User: How does this starting design, a 68-residue minibinder, sit on TorD, a molecular chaperone from Shewanella?

Target: MKAALDKNQLEEYQGLACILHNVLFFDPNESLINGFIQHDVISSWPDFSGTKSEQEAKDRVQRYLEAWAPEQLLSLKLDYAQLFYGPGEPKAAPWGSVYLSERQLLNGESTQALMQFYQDRQVTFELDSNQPVDHLGLYFAVLDQIFAQLQQDNSEALRQNAILLLQQHLLPWSGRCLEFMYEYAQTDFYKGIAILTQNYLDEISKVLNVVPLTKQLFR

Starting design: VIKLEPKSAPAMLRLYLRRLIKEILEEAAEEGASEEEIEEVEEELEELKERIAKPYEAAWRAELRRRR

A model of the two together, with the target as the first chain:
Amino acid sequence: MKAALDKNQLEEYQGLACILHNVLFFDPNESLINGFIQHDVISSWPDFSGTKSEQEAKDRVQRYLEAWAPEQLLSLKLDYAQLFYGPGEPKAAPWGSVYLSERQLLNGESTQALMQFYQDRQVTFELDSNQPVDHLGLYFAVLDQIFAQLQQDNSEALRQNAILLLQQHLLPWSGRCLEFMYEYAQTDFYKGIAILTQNYLDEISKVLNVVPLTKQLFR
Amino acid sequence: VIKLEPKSAPAMLRLYLRRLIKEILEEAAEEGASEEEIEEVEEELEELKERIAKPYEAAWRAELRRRR
């Protein structure tokens, strides 16, 4: 039986999941960037690994924010689009089935498994979009909810939901996606976010003692 | 049910307040505060954080409900 997570850790992990959900799932806007600046998000972002890579990622995002002007919003939106949406093939396709199926198409078997996983655990989305449920950003919305629930009732069942989500449904492919995001991002914002996102996943995996399933990647 | 709407601003505020609390407690420890004094200050700061954060969240969610 593993020790319960500290309530302060859970609150922190929830907040970071919420921020990452918003950064990764939505087209960027001035409100997001102004929030990062007004609330000093990068200075408040925890040091998880303490590595030079982590600090360089924070410095990269911080320099972008310090140089921010509203005229840069278009280039930020274009960077988001070429990474995650198009036109053409996204450089860092944000859907698990693209990496986990031989055909590299949306809504593959991995997507169906995730839908069943969510249905079995009564996880539902109020969707206004046609995004498949295996969009990278949606996993962080689910983690936000799980960490909030753990703060109220630190149950083994809720802990297992997070472990299985990470082990079976996210971590087998997310590292490849985040590597592409880092490699192809055109802004220091998304280059730094790619590293901070990976660092976050590494931290919660370590704390939850998650060992990801090894799966063949087709991309 | 998970709502897919921009809602990061309250989370950003809480992250900021948590950093401030950490900095205040670290400074108190450096100035020689006892473990008991630090715990007491921490309890007071956590209560203050909630008094700031909860109304902000409520106002922010009310604003989202007004958007159409």

Advisor: Its opening loop runs along the target, pairing backbones with TorD's Thr124 and Glu126. Its first helix lies against the target's helices, and the second adds charged side chains near TorD's Glu11. All structures and binding outcomes here are computational estimates, and none has been measured. Each step is compared with the template, the best design so far.

User: What comes of glutamine in place of Lys3, phenylalanine in place of Leu15, aspartate in place of Arg18 and serine in place of Glu42?

Advisor: On the target, Lys3 touches Glu126, Leu15 meets Leu16, Ser44 and Trp45, Arg18 bonds to Asn8 and Glu11, and Glu42 grazes Asn8. The variant ranks far lower and has no reliable placement. Crowding at 15 or repulsion at 18 could contribute, but neither is isolated.

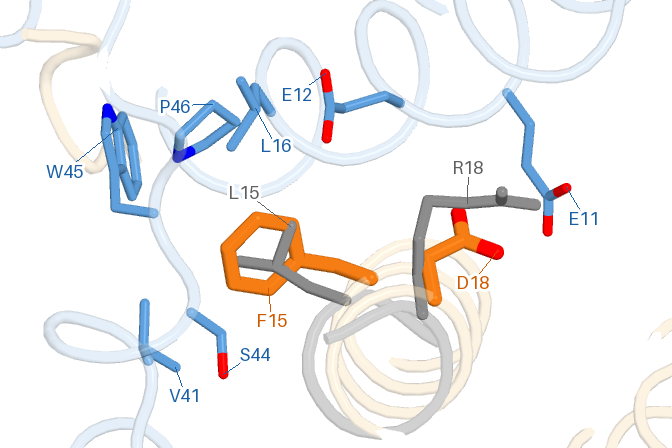
Phe15 and Asp18 are overlaid on the earlier pose near TorD's Glu11, Leu16 and Trp45, with old side chains gray, new ones orange and target residues blue. Throughout, dashed lines are the polar contacts of just the one model drawn; the description keeps to bonds found in a majority of the models.

User: And leucine in place of Glu42 alone?

Advisor: That glutamate only brushes the target's Asn8, and the ranking holds level. Leucine is equally peripheral, which probably explains it.

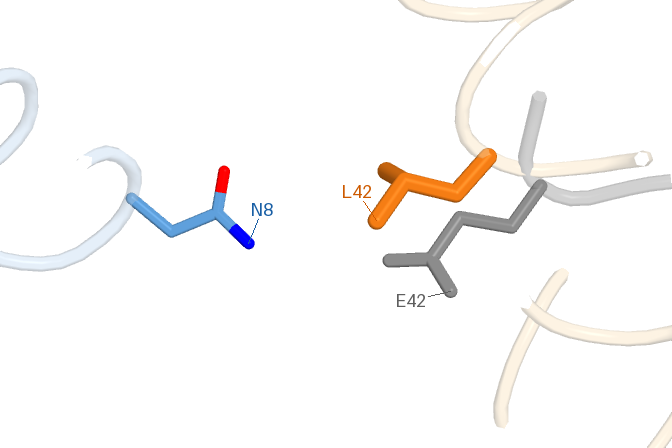
Leucine replaces Glu42 near TorD's Asn8.

User: What about alanine in place of Met12, isoleucine in place of Arg18, lysine in place of Arg19 and valine in place of Glu42?

Advisor: Met12 nestles among TorD's Ile19, Gly35, Phe36, His39 and Val41, while Arg19 pairs with its Asp40 and touches Ser43 and Ser44. Arg18 and Glu42 sit as before. The set is predicted to be tolerated. Ala12 keeps only the target's His39, Ile18 lies against its Asn8, Glu11 and Glu12, Lys19 bonds to its Ser43 backbone, and Val42 sits clear. Gains may offset losses.

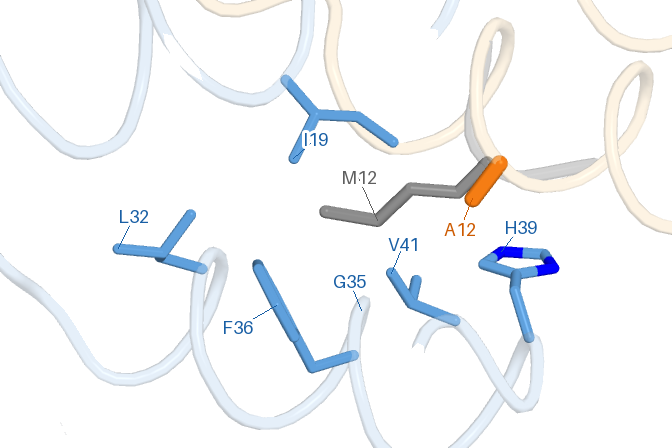
Alanine replaces Met12 beside TorD's Ile19, Phe36, His39 and Val41.

User: How does glutamate in place of Arg19 fare?

Advisor: The arginine salt-bridges to the target's Asp40 and hydrogen-bonds to Ser44. This mutation is inferior by the score. Glu19 merely touches that serine. Since lysine passed in combination without the bridge, an acid near TorD's Asp40 may be the trouble.

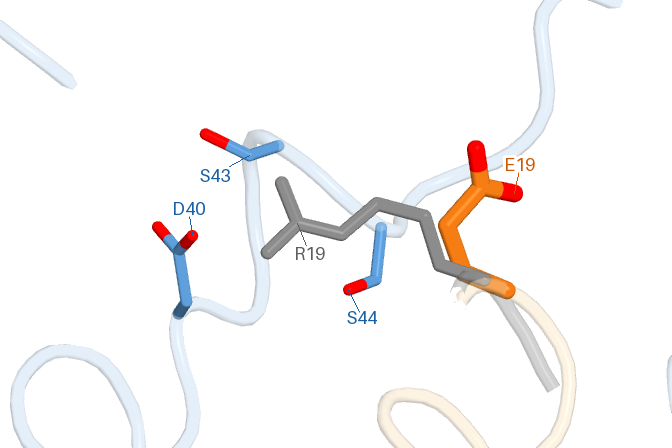
Glutamate replaces Arg19 near TorD's Asp40, Ser43 and Ser44.

User: Glycine in place of Ala11?

Advisor: The alanine rests on TorD's Gly15 and Cys18. Glycine is predicted to be severely damaging, leaving no dependable pose. The methyl group probably fills a snug space, and glycine may also loosen the helix.

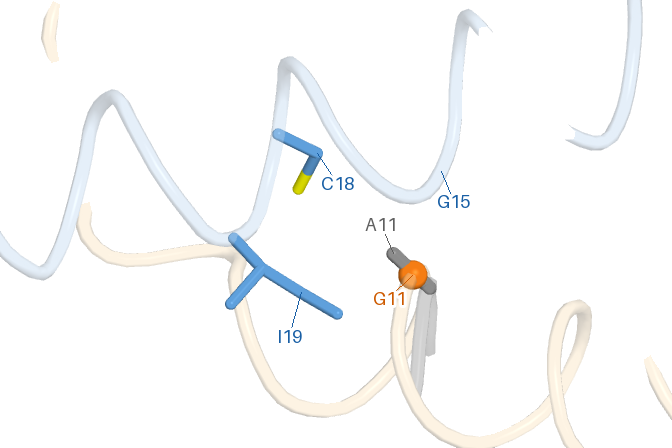
Glycine replaces Ala11, shown with TorD's Gly15, Cys18 and Ile19.

User: What does asparagine in place of Leu4 do?

Advisor: Leu4 sits among the target's Phe25, Phe125, Leu127 and Leu138. The ranking hardly moves. Asn4 instead meets TorD's Phe26, Leu127 and Asp128 and pairs backbones with Glu126, perhaps compensating for lost hydrophobic contact.

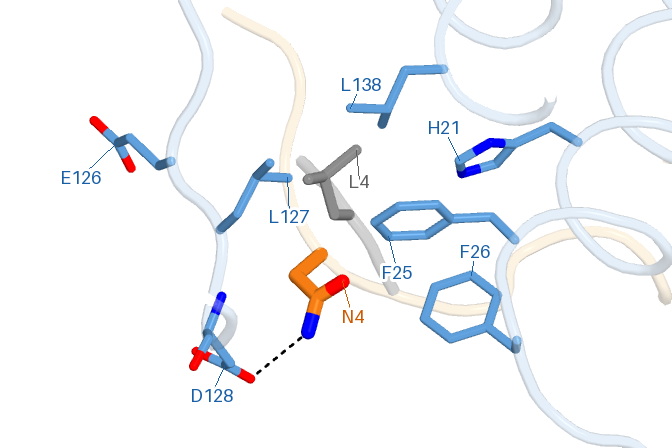
Asparagine replaces Leu4 near TorD's Phe25, Glu126, Leu127 and Leu138.

User: And phenylalanine in place of Leu13?

Advisor: Leu13 leans on the target's His39. The two designs rank alike. The ring touches the same histidine, so its extra bulk seems to add little.

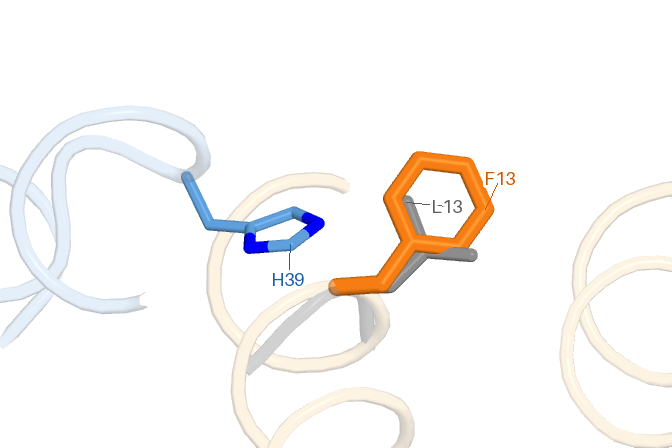
Phenylalanine replaces Leu13 beside TorD's His39.

User: What about valine in place of Arg14?

Advisor: Arg14 forms a salt bridge with TorD's Glu11. The mutation is predicted to be neutral. Valine still touches that glutamate, whose pairing with the binder's Arg18 and Lys49 may suffice.

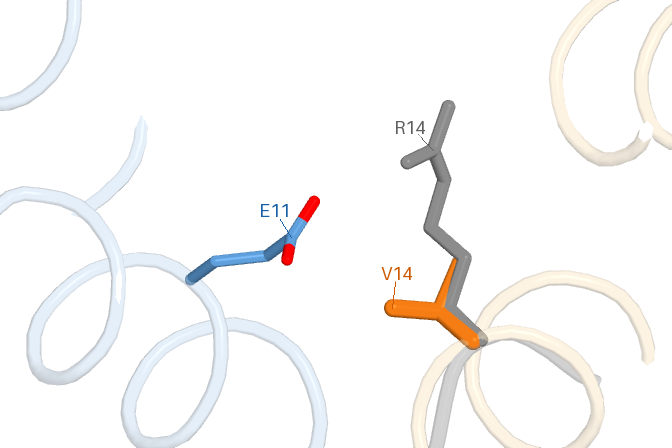
Valine replaces Arg14 beside TorD's Glu11.

User: Alanine in place of Ser8?

Advisor: The serine lies against the target's Ile19 and Asn22. Alanine ranks higher and enters the template. It keeps only the asparagine contact, so added contacts cannot explain the gain. Possibly a methyl is easier to bury here than a hydroxyl.

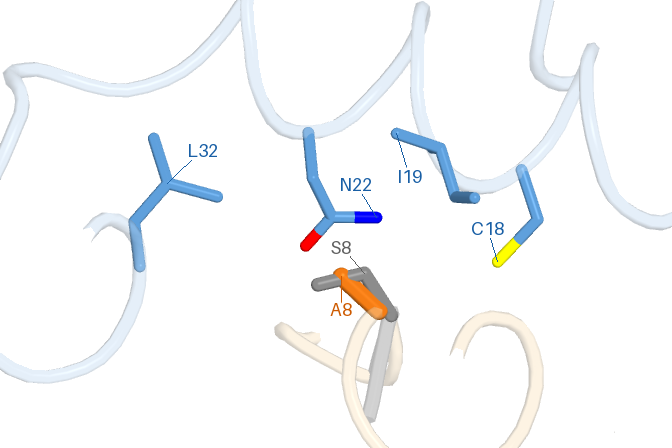
Alanine replaces Ser8 near TorD's Ile19 and Asn22.

User: How about phenylalanine in place of Tyr16?

Advisor: Tyr16 rests against TorD's His39 and Asp40. The result is a tie, so tyrosine stays. Phenylalanine keeps both contacts, suggesting the hydroxyl contributes little.

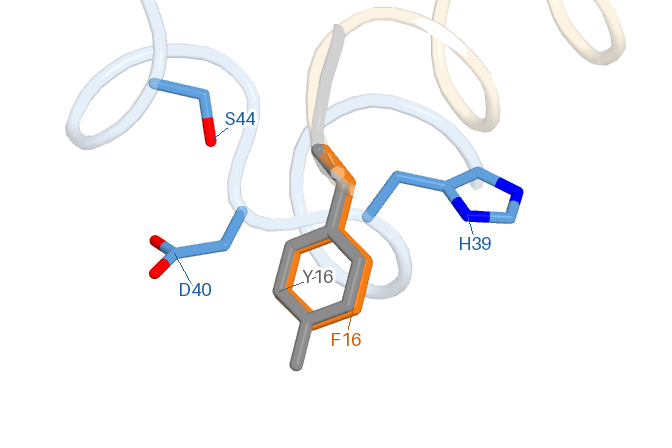
Phenylalanine replaces Tyr16 beside TorD's His39 and Asp40.

User: What happens with glycine in place of Val1, valine in place of Lys7, and arginine in place of both Glu26 and Glu47?

Advisor: Val1 touches the target's Glu126. In this template Lys7 meets its Cys18, salt-bridges to Asp144 and makes a backbone bond to Asn22. Neither binder glutamate has a lasting contact. The variant is superior by the score and becomes the template.

Gly1 skims the target, Val7 keeps just the backbone bond, and the arginines stay clear. Elsewhere, binder Lys22 now pairs with TorD's Glu12, and binder Tyr56 reaches its His39. Added positive charge may suit this acidic surface, but no single mutation can be credited.

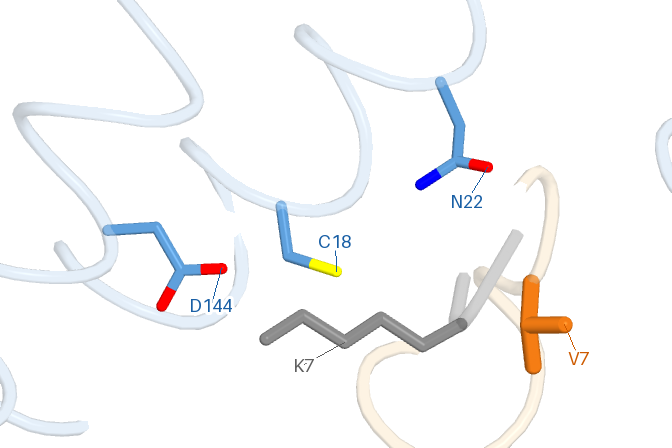
Valine replaces Lys7 near TorD's Cys18, Asn22 and Asp144.

User: Now serine in place of Gly1, aspartate in place of Leu4, phenylalanine in place of Tyr56 and alanine in place of Arg65?

Advisor: Gly1 grazes TorD's Thr124 and Glu126, Leu4 occupies its hydrophobic patch, Tyr56 hydrogen-bonds to its His39, and Arg65 makes no stable contact. Together the mutations rank worse. Ser1 bonds to the target's Glu126, and Asp4 to its Asp128 backbone and Ser129. However, Asp4 leaves the patch for a like-charged neighbor, and Phe56 loses the histidine bond. Either could cost.

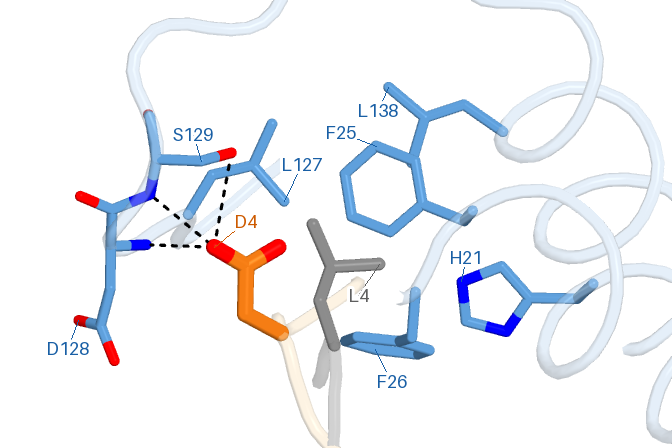
Aspartate replaces Leu4 near TorD's Phe25, Leu127, Asp128 and Ser129.

User: Proline in place of Glu46?

Advisor: Glu46 sits near a like charge, the target's Glu11. Proline is predicted to be damaging. That repulsion goes, but so do the hydrogen bonds from binder Arg18 and Glu42 to TorD's Asn8. Proline probably distorts the second helix.

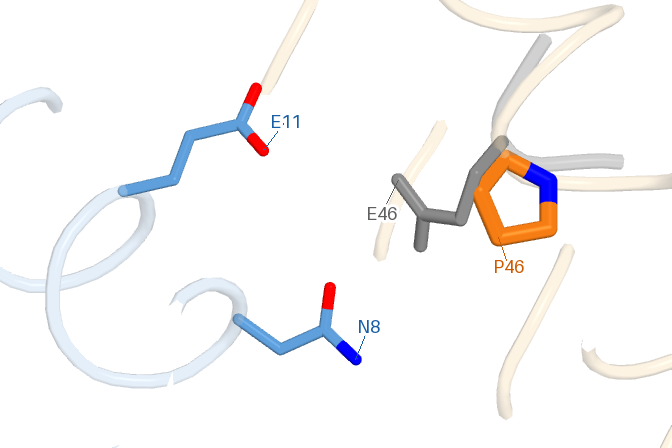
Proline replaces Glu46 near TorD's Asn8 and Glu11.

User: What about arginine in place of both Lys3 and Glu39, lysine in place of Val7 and phenylalanine in place of Tyr56?

Advisor: Lys3 touches TorD's Glu126, Val7 and Tyr56 bond to its Asn22 and His39 respectively, and Glu39 sits clear. This combination ranks lower. Arg3 gains a salt bridge to the target's Glu126, Lys7 regains its Cys18, and Arg39 finds no partner. Phe56 again loses the histidine bond, a plausible but unisolated cause.

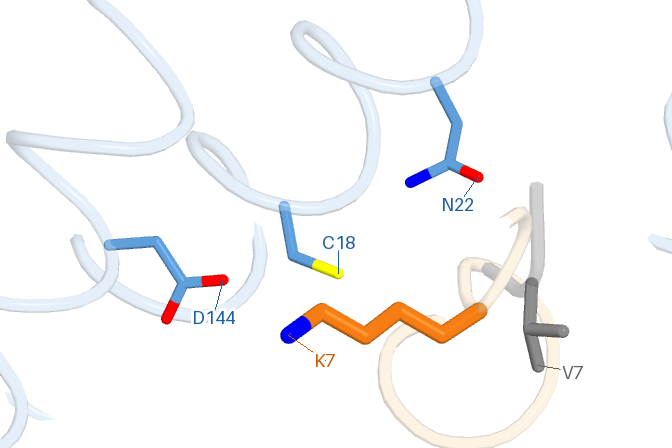
Lysine replaces Val7 near TorD's Cys18, Asn22 and Asp144.

User: And threonine in place of Pro6, histidine in place of Leu15, and glutamine in place of both Ala8 and Arg18?

Advisor: On the target, Pro6 meets Phe26, Ala8 meets Asn22, Leu15 meets Leu16, Ser44 and Trp45, and Arg18 engages Asn8, Glu11 and Glu12. The variant is far inferior by the score, and its position is uncertain. As in the first step, a ring replaces Leu15, which may fit poorly, though the other mutations could matter too.

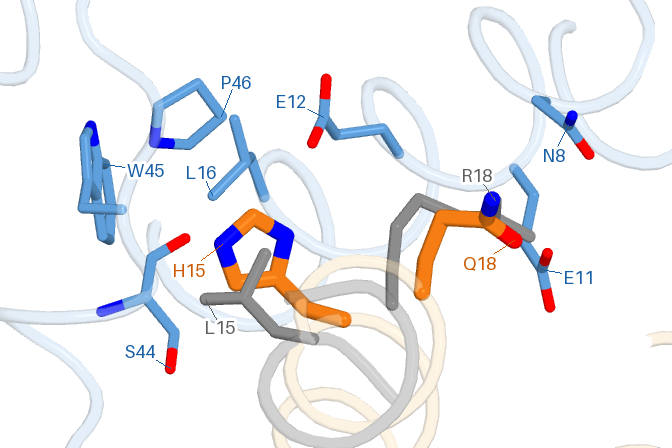
His15 and Gln18 are overlaid on the earlier pose near TorD's Glu11, Leu16 and Trp45.

User: How do valine in place of Gly1, glutamine in place of Val7, glycine in place of Ala8 and arginine in place of Lys22 fare?

Advisor: Gly1 brushes TorD's Thr124 and Glu126, Val7 and Ala8 contact its Asn22, and Lys22 pairs with its Glu12. The set ranks worse. Val1 touches the target's Glu126, Gln7 and Gly8 bond to its Asn22 through their backbones, and Arg22 keeps the salt bridge. Losing Ala8's methyl may matter, as may binder Tyr56 slipping off TorD's His39.

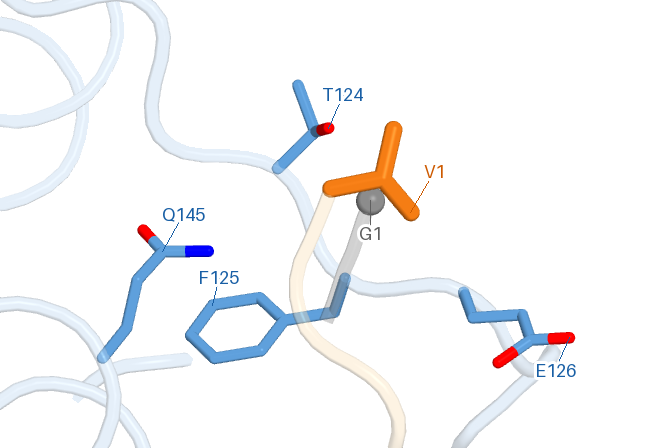
Valine replaces Gly1 near TorD's Thr124 and Glu126.

User: Which design comes out best, and what does this target want?

Advisor: The template carrying Gly1, Val7, Ala8, Arg26 and Arg47 ranks far higher than the start, with a confidently predicted interface.

Final design: GIKLEPVAAPAMLRLYLRRLIKEILREAAEEGASEEEIEEVEEELERLKERIAKPYEAAWRAELRRRR

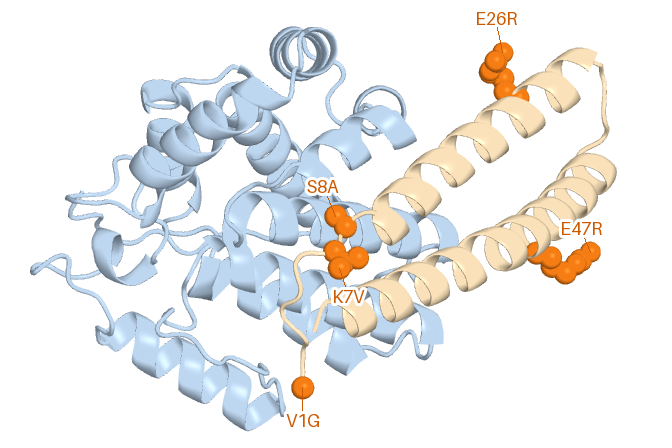
The final complex shows TorD in pale blue and the binder in pale orange, with side chains that differ from the start as orange spheres.

The predictions favor alanine at binder positions 8 and 11, close against TorD's helix, and a positive side chain at 19, facing its Asp40. The best design also keeps Ile2 pairing backbones with the target's loop, Leu15 against its Trp45, Arg18 and Lys22 by its Glu11 and Glu12, and Tyr56 bonded to its His39, though none is tested alone. Leu4 and Met12 supply hydrophobic contact but appear replaceable, as do binder residues 13, 14, 16 and 42.

The predictions argue against glycine at 11, glutamate at 19 and proline at 46. On evidence from combinations only, they also caution against rings at 15, aspartate at 4 or 18, and removing Tyr56's hydroxyl.